The target is a DUF3795 domain-containing protein from Paenibacillaceae.

Target sequence: MIYNGFYVDKNGRANKCPRCLNEQINGGEYCKISGVTIVNKCTRTDYNGYPECEEIAEGNACYCTKCGEKTTFFKEGLLLLGS

Starting antibody Fv, numbered sequentially along each chain: VH: QVQLVQSGAEVKKPGSSVKVSCKASGYSFTSSYYHWVRQAPGQGLEWIGYINTRSGTTEYNQKFKDKATITADESTNTAYMELSSLRSEDTAVYYCARGSKMFPYWGQGTLVTVSS VL: DIQMTQSPSTLSASVGDRVTITCSASSSDSPVHWYQQKPGKAPKLLIYTTSNLASGVPARFSGSGSGTEFTLTISSLQPDDFATYYCHQSTEGSSTFGQGTKVEVK

This is the structural model for those sequences.
């Protein structure tokens, strides 16, 4: 089974918006057009909401391989588990 | 509440070593990063390195790669940093901090004084 | 390697002033974090990921920036705000602080 995903570089950053395909990606972690994240990484936070894992994830990864928490792409609904 | 409590001040002679502890409480010790940061008298903050307590992986600032050794003991929820071959310019306050890319939790600091 | 340069190194200000501290970073893909430090105390996180206010930090503090240029702003300086401020940037396997900006009484 092949899962859909997005190209990301070594820092987990997409070269175009995963939702709207806009290629004008400036600095930052969110697409200025669609508001979705452009970096796939672990979303684990501590009880105060501060990021505590932030392991970089592959563009098709729904879960962090280090801690099992959902990735940013999966939380945004950009990735689908197989049907 | 996350608390980081460090070991007490140390006075050391040149050429010796010191091991500073950072005991964590109030949240899971594993699955986090524990950093060490130094501050020489009247100077700014200087990152030394970290340990990821889930994997045991460490990373060091190249400046400190041969000076500092960072370890952790999961059974006591304690991170450690050992400084070797101490010299007078190693006199500083050493902080531990918890966080991944940014540090919301800091220990109180440990003064290490190196003098003859 | 990340290099961080803060400006100014020292700033004299009065209560009520708008204070702006800038940080230039060598890496354009990473956000910047800001800390406050008072003498004899550990640093305290103020702003994380460029613009997010840390828990318990007064709303007069704000952060902004992108690319290689970042700012910390105190909209109306209070007596408790006289301190040294540090910017901070992390990449995978590397972390760097700016040299600090001391905000002192005019």
């Amino acid at each position: 089974m092949i899962y859909n995903g997005f190209y990301v570089d070594k820092n987990g950053r997409a070269n175009k918006c995963p939702r709207c395909l806009n290629e004008q990606i400036n600095g930052g972690e969110y697409c200025k057009i669609s508001g979705v994240t452009i970096v796939n990484k672990c979303t684990r936070t501590d009880y105060n909401g501060y990021p505590e894992c932030e392991e970089i994830a592959e563009g098709n990864a729904c879960y962090c391989t280090k801690c099992g928490e959902k990735t940013t792409f999966f939380k945004e609904g950009l990735l689908l588990l197989g049907s | 509440q996350v608390q980081l409590v460090q070991s007490g001040a140390e006075v050391k002679k040149p050429g010796s070593s010191v091991k500073v502890s950072c005991k964590a409480s109030g949240y899971s010790f594993t699955s986090s990063y524990y950093h060490w940061v130094r501050q020489a008298p009247g100077q700014g903050l200087e990152w030394i390195g970290y340990i990821n307590t889930r994997s045991g992986t460490t990373e060091y600032n190249q400046k400190f790669k041969d000076k500092a050794t960072i370890t952790a003991d999961e059974s006591t929820n304690t991170a450690y940093m050992e400084l070797s071959s101490l010299r007078s310019e190693d006199t500083a306050v050493y902080y531990c901090a918890r966080g991944s890319k940014m540090f919301p939790y800091w220990g109180q600091g440990t003064l290490v004084t190196v003098s003859s | 390697d990340i290099q961080m340069t803060q400006s100014p190194s020292t700033l004299s200000a009065s209560v009520g002033d708008r204070v702006t501290i800038t940080c230039s970073a060598s890496s354009s893909d990473s956000p910047v974090h800001w800390y406050q430090q008072k003498p004899g105390k550990a640093p305290k996180l103020l702003i994380y990921t460029t613009s997010n206010l840390a828990s318990g930090v007064p709303a007069r503090f704000s952060g902004s920036g992108s690319g290689t240029e970042f700012t910390l702003t105190i909209s109306s300086l209070q007596p408790d705000d006289f301190a040294t401020y540090y910017c901070h940037q992390s990449t995978e396997g590397s972390s760097t602080f700016g040299q600090g900006t001391k905000v002192e009484v005019k």

Nothing here is measured in a lab: the structures and the effect of each substitution are computed predictions.

Round 1 tests VH S100A + VL S55N, which is predicted to stabilize the complex. In CDR-H3, VH S100 packs against target E52 and E54 and hydrogen-bonds to E54; alanine gives up that bond and rests on E52 and C53. In CDR-L2, VL N55 keeps serine's backbone hydrogen bond to target Y50, adds packing on it, and bonds to the N48 backbone, a plausible benefit of the longer amide. VH Y27 also gains a bond to target E52, and VL T49 meets target E29. This variant becomes the current lead.

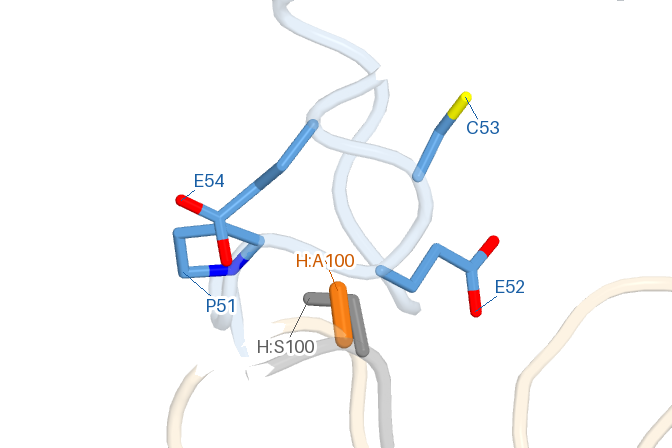
VH S100A beside target P51, E52, C53 and E54, with the old side chain gray, the new one orange and target residues blue. Each close-up shows one of several predicted models, with close polar atoms joined by dashes; the text follows the consensus of the predictions, so the two can differ.

In round 2, VH S31G + R54Y + A100P scores about level with the current lead and is not kept. VH G31 retains a backbone bond to target R44. VH Y54 removes a positive charge near R44 and bonds to the backbone of target K66. Proline spreads the packing at VH 100 across target P51 to E54, while VH K101 loses its backbone bond to E54. Gains and losses may cancel.

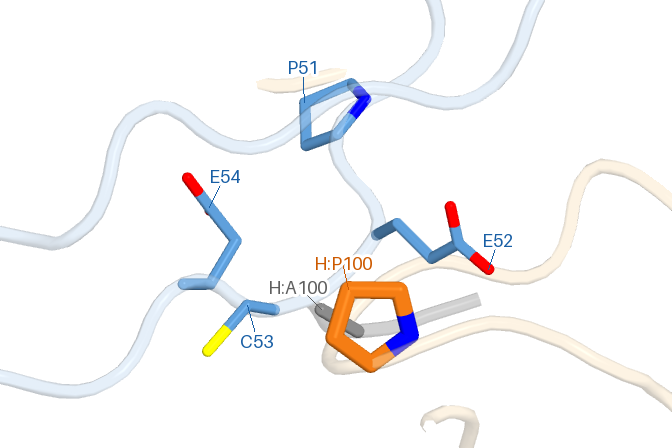
VH A100P with target P51, E52, C53 and E54.

Round 3 combines VH A100P + P104T with VL S30L and scores above the current lead. The compact proline ring again lies along target P51 to E54. VH T104 packs on target Y50 as its predecessor does, and VL L30 in CDR-L1 reaches target N11, where serine has no lasting contact. VH M102 trades target Y50 for E54, VH Y105 leaves Y50, and the VH K101 backbone bond disappears. Broader packing may explain the gain, though no substitution is isolated. All three carry forward.

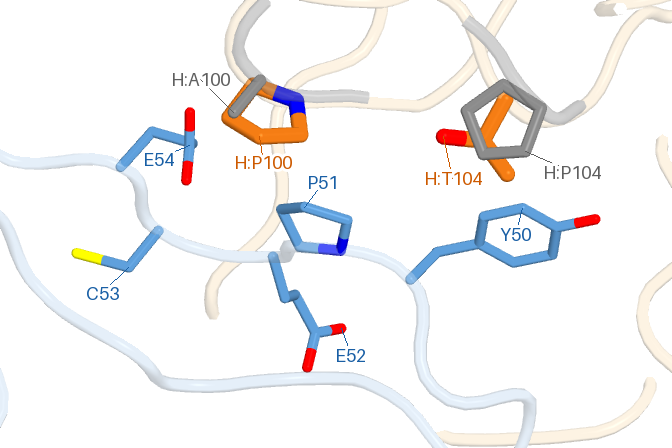
VH A100P + P104T with target Y50 through E54.

Round 4, VH Y27F + VL Y48L, leaves predicted stability essentially unchanged. In CDR-H1, VH F27 keeps tyrosine's packing on target Y47 but loses D46. Leucine at framework position VL 48 still covers target Y50 and P51, suggesting that a nonpolar surface can serve without an aromatic ring. Neither is adopted.

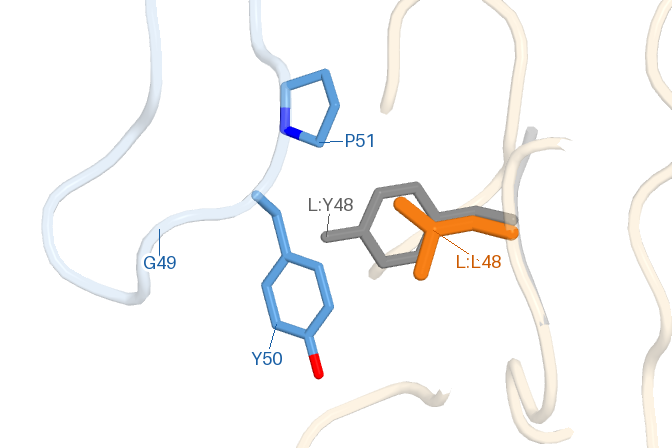
VL Y48L with target G49, Y50 and P51.

With VL Y48F + N55D, round 5 roughly ties the current lead, which stays. VL F48 preserves the packing on target Y50 and P51, so the hydroxyl appears dispensable. VL D55 keeps both contacts with target Y50 but loses the bond to the N48 backbone, consistent with aspartate lacking an amide donor. That loss has little apparent cost here.

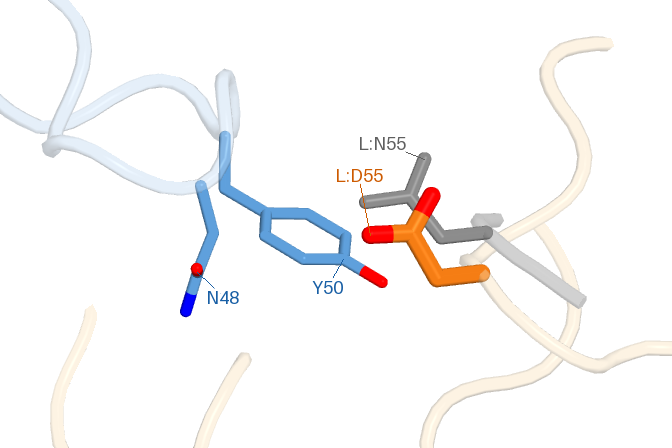
VL N55D with target N48 and Y50.

Round 6 tries VH R54N + P100M, predicted to destabilize the complex greatly. In CDR-H2, the shorter VH N54 loses arginine's bond to the target K66 backbone. VH M100 touches target C53 and E55 instead of the run from P51 to E54, and VH K101 and M102 both lose E54. A long, flexible side chain may unseat CDR-H3, although the CDR-H2 loss could also contribute.

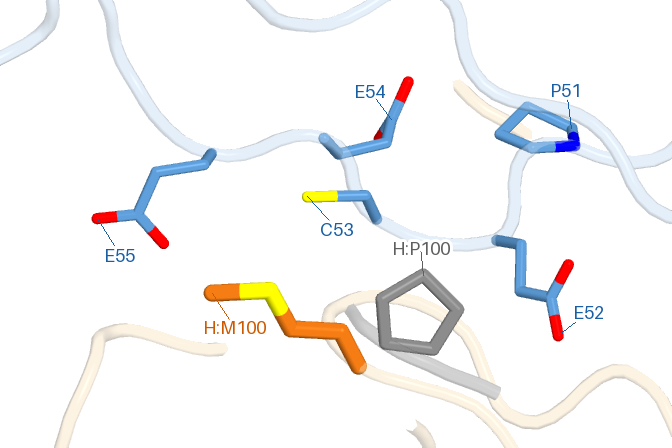
VH P100M with target P51 through E55.

In round 7, VH Y27Q + N52D is predicted to stabilize the complex. VH Q27 keeps tyrosine's packing on target D46 and Y47 and adds a hydrogen bond to D46. In CDR-H2, VH N52 has no persistent contact, whereas aspartate forms a salt bridge with target K66. VH S31 and S32 gain bonds to target E52 and its backbone, respectively. These polar pairings seem to outweigh the like charge of VH R54, now close to K66. The pair joins the current lead.

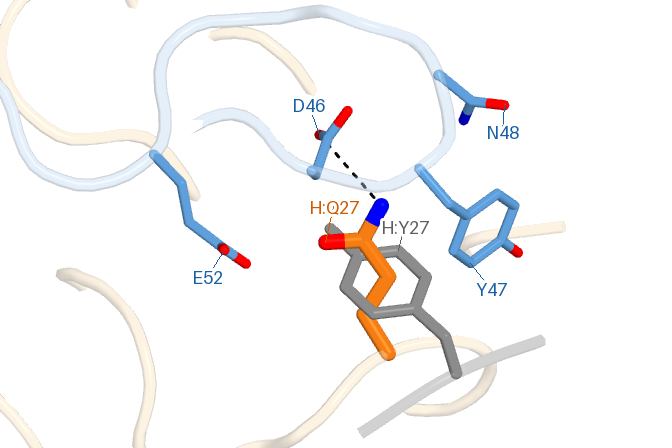
VH Y27Q with target D46, Y47, N48 and E52.

Round 8, VH Y33F + VL Y48Q, scores far below the current lead. The variant has no reliable modelled placement, so only the old contacts can guide us. VH Y33 just grazes target C53, E55 and K66, while VL Y48 packs on target Y50 and P51. Since leucine and phenylalanine are tolerated at VL 48, polar glutamine is a reasonable suspect, but the missing VH hydroxyl may matter too.

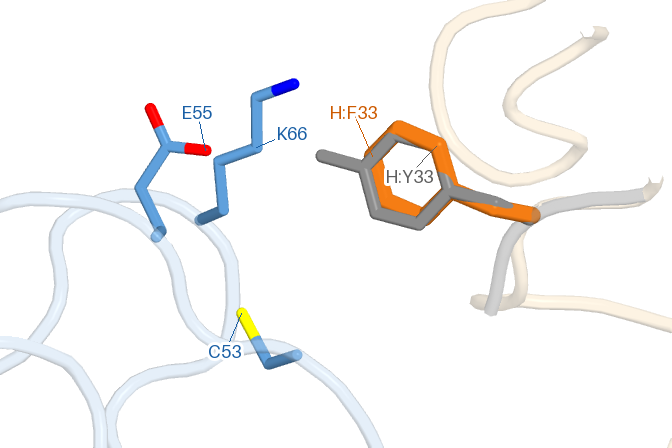
VH Y33F, laid onto the current lead's pose, with target C53, E55 and K66.

Round 9 pairs VH Q27N with VL D29T and has no clear predicted effect. The shorter VH N27 keeps target Y47 but loses D46, and VH S32 loses its bond to target E52. In CDR-L1, VL T29 still packs on target R13 and exchanges aspartate's contacts with G27 for a bond to N11. The lost bonds seem either dispensable or compensated, and the current lead stands.

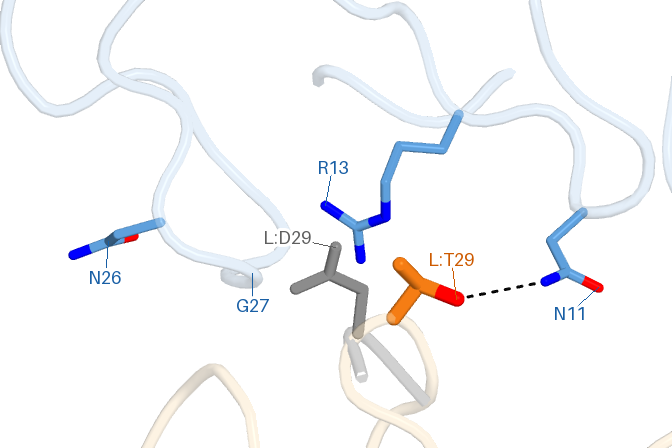
VL D29T with target N11, R13, N26 and G27.

For round 10, VH P100T + VL N52K + N55S is predicted to destabilize the complex severely. No trustworthy arrangement emerges. The substitutions remove the proline lying along target P51 to E54 and the asparagine bonded to target N48, and add charge at VL 52, previously without a regular contact. Serine at VL 55 is compatible with the starting complex, so suspicion leans toward the other two.

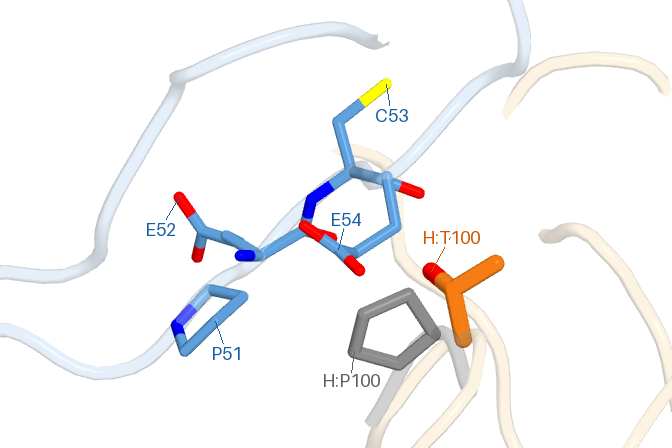
VH P100T, laid onto the current lead's pose, with target P51 through E54.

Round 11 introduces VH S32K + P100L + Y105G and falls far below the current lead. Its docking is too uncertain to read. In the current lead, VH S32 bonds to the target E52 backbone, VH P100 packs beside it, and VH Y105 in CDR-H3 bonds to target D46 and N48. Larger residues may crowd the first two sites, while glycine cannot replace tyrosine's side-chain bonds.

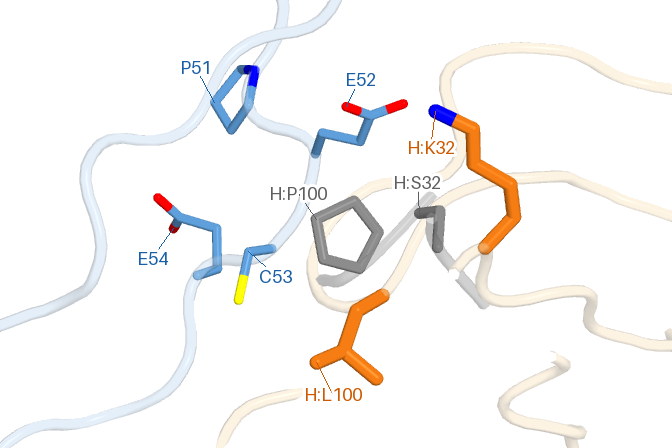
VH P100L + S32K, laid onto the current lead's pose, with target P51 through E54.

In round 12, VL T49E + N55D is predicted to be strongly destabilizing. The variant's position on the target is unresolved. VL T49 in CDR-L2 packs on target E29, so glutamate there would bring two negative charges together. VL N55D appears tolerated in round 5, making this repulsion the likelier cause, though the background has since changed.

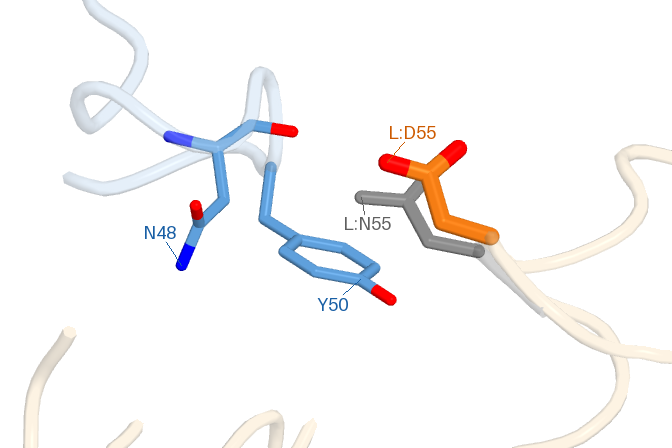
VL N55D, laid onto the current lead's pose, with target N48 and Y50.

Round 13, VL A54E + E92H, scores far below the current lead. There is no dependable model of the new contacts. VL A54 in CDR-L2 packs on target Y50, where a larger, charged residue may fit poorly. VL E92 in CDR-L3 forms a salt bridge with target K10 and bonds to N11, and histidine cannot supply the negative charge. Either change could be responsible.

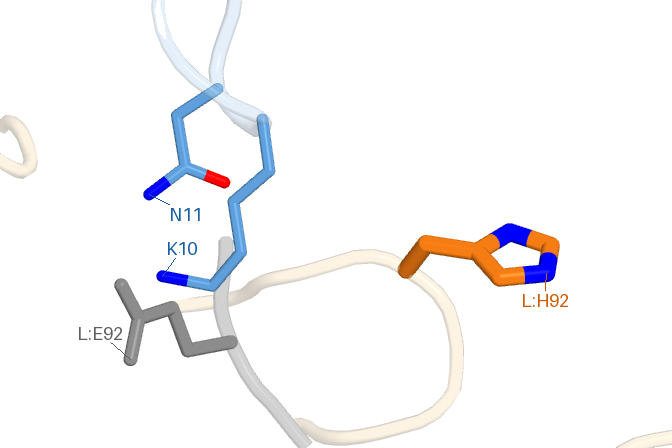
VL E92H, laid onto the current lead's pose, with target K10 and N11.

Round 14 makes VH Q27K + Y105N, which is predicted to destabilize the complex. Despite its complementary charge, VH K27 only brushes target D46, Y47 and E52. VH N105, probably too short, loses tyrosine's bonds to target D46 and N48. VH S32 loses its bond too, and a new salt bridge from VH R98 to target D46 does not compensate. Because VH 27 tolerates losing D46 in rounds 4 and 9, the VH 105 change may matter more.

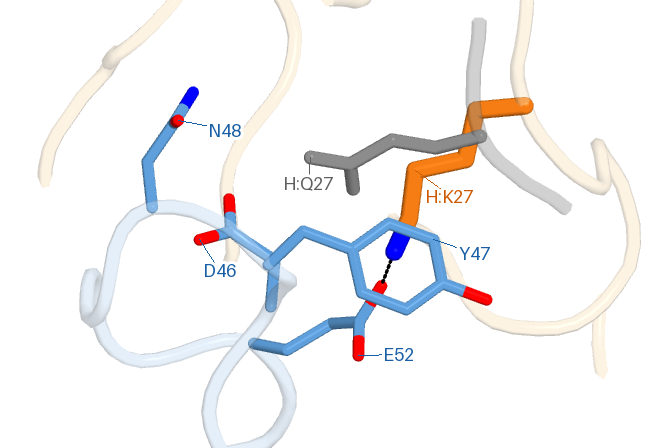
VH Q27K with target D46, Y47, N48 and E52.

In round 15, VH S31I + VL A54L + N55D scores below the current lead. Isoleucine cannot reproduce the VH S31 hydrogen bond to target E52. VL L54 and D55 still pack on target Y50, with D55 trading the N48 bond for another to Y50, but VL L45 loses that ring. VH Q27 and S32 also lose their bonds, while VH Y33 gains one to target K66. A thinner CDR-H1 network and crowding around Y50 are both plausible causes.

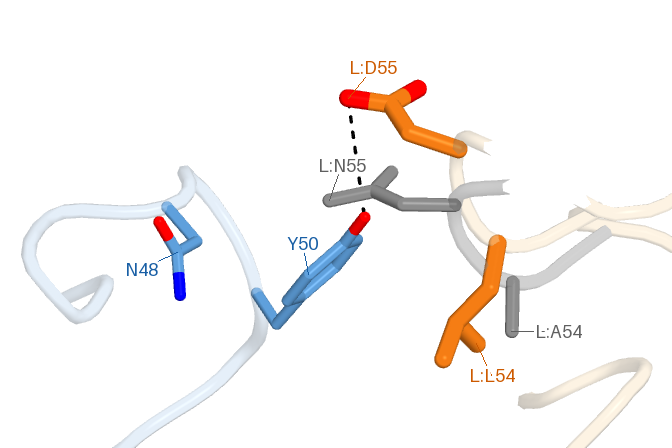
VL N55D + A54L with target N48 and Y50.

Round 16 tests VH S31N + D52G + VL T49V, predicted to destabilize the complex sharply. VH G52 loses the salt bridge to target K66. VH N31 gives up target E52 for a backbone bond to R44, VH S32 loses E52 as well, and VH Q27 switches its bond from target D46 to the Y47 backbone. VL V49 still packs on target E29. The polar pairings gained in round 7 are undone, which probably explains much of the drop.

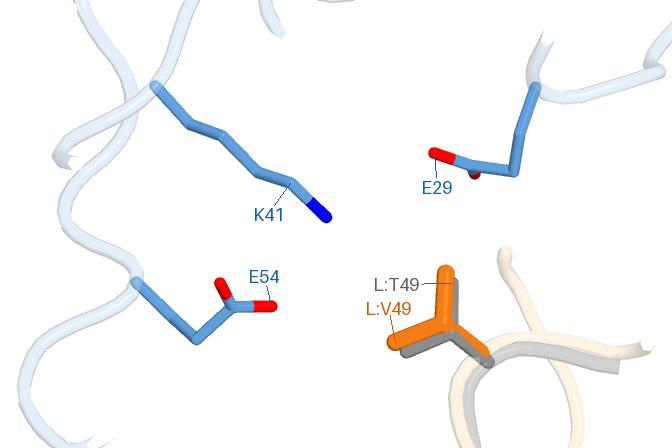
VL T49V with target E29, K41 and E54.

The best design overall comes from round 7. It carries VH Y27Q + N52D + S100P + P104T and VL S30L + S55N, scores far above the start, and has a confidently predicted interface.

Its sequence is: VH: QVQLVQSGAEVKKPGSSVKVSCKASGQSFTSSYYHWVRQAPGQGLEWIGYIDTRSGTTEYNQKFKDKATITADESTNTAYMELSSLRSEDTAVYYCARGPKMFTYWGQGTLVTVSS VL: DIQMTQSPSTLSASVGDRVTITCSASSSDLPVHWYQQKPGKAPKLLIYTTSNLANGVPARFSGSGSGTEFTLTISSLQPDDFATYYCHQSTEGSSTFGQGTKVEVK

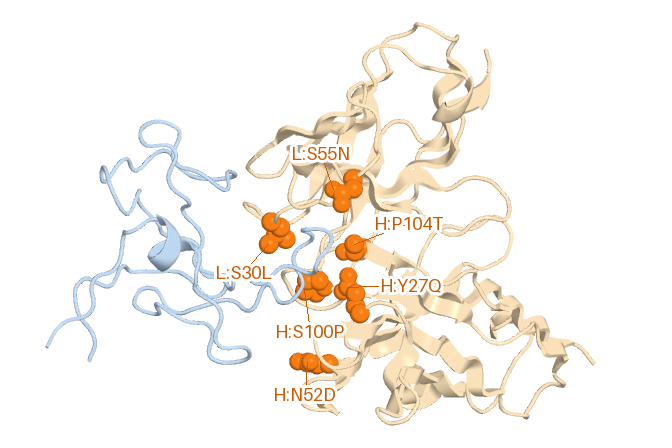
The final complex, with the target pale blue, the binder pale orange and side chains that differ from the start as orange spheres.

The predictions favor a binder built around the target loop from D46 to E54. Target Y50 and P51 suit close packing from VL L45, A54 and N55, VH M102 and T104, and an aromatic or leucine side chain at VL 48. Target P51 to E54 suits compact proline at VH 100. The loop's acidic residues take polar partners: VH Q27 and Y105 for D46, and VH S31, S32 and R98 for E52. Farther out, acidic VH D52 and VL E92 pair with target K66 and K10.

Since every round combines substitutions, the cautions are inferences. The predictions argue against bulky residues at VH 100 or VL 54, glutamine at VL 48, negative charge facing target E29, shortening VH Y105, replacing VH S31 with a larger residue, and removing the acids that meet the two target lysines.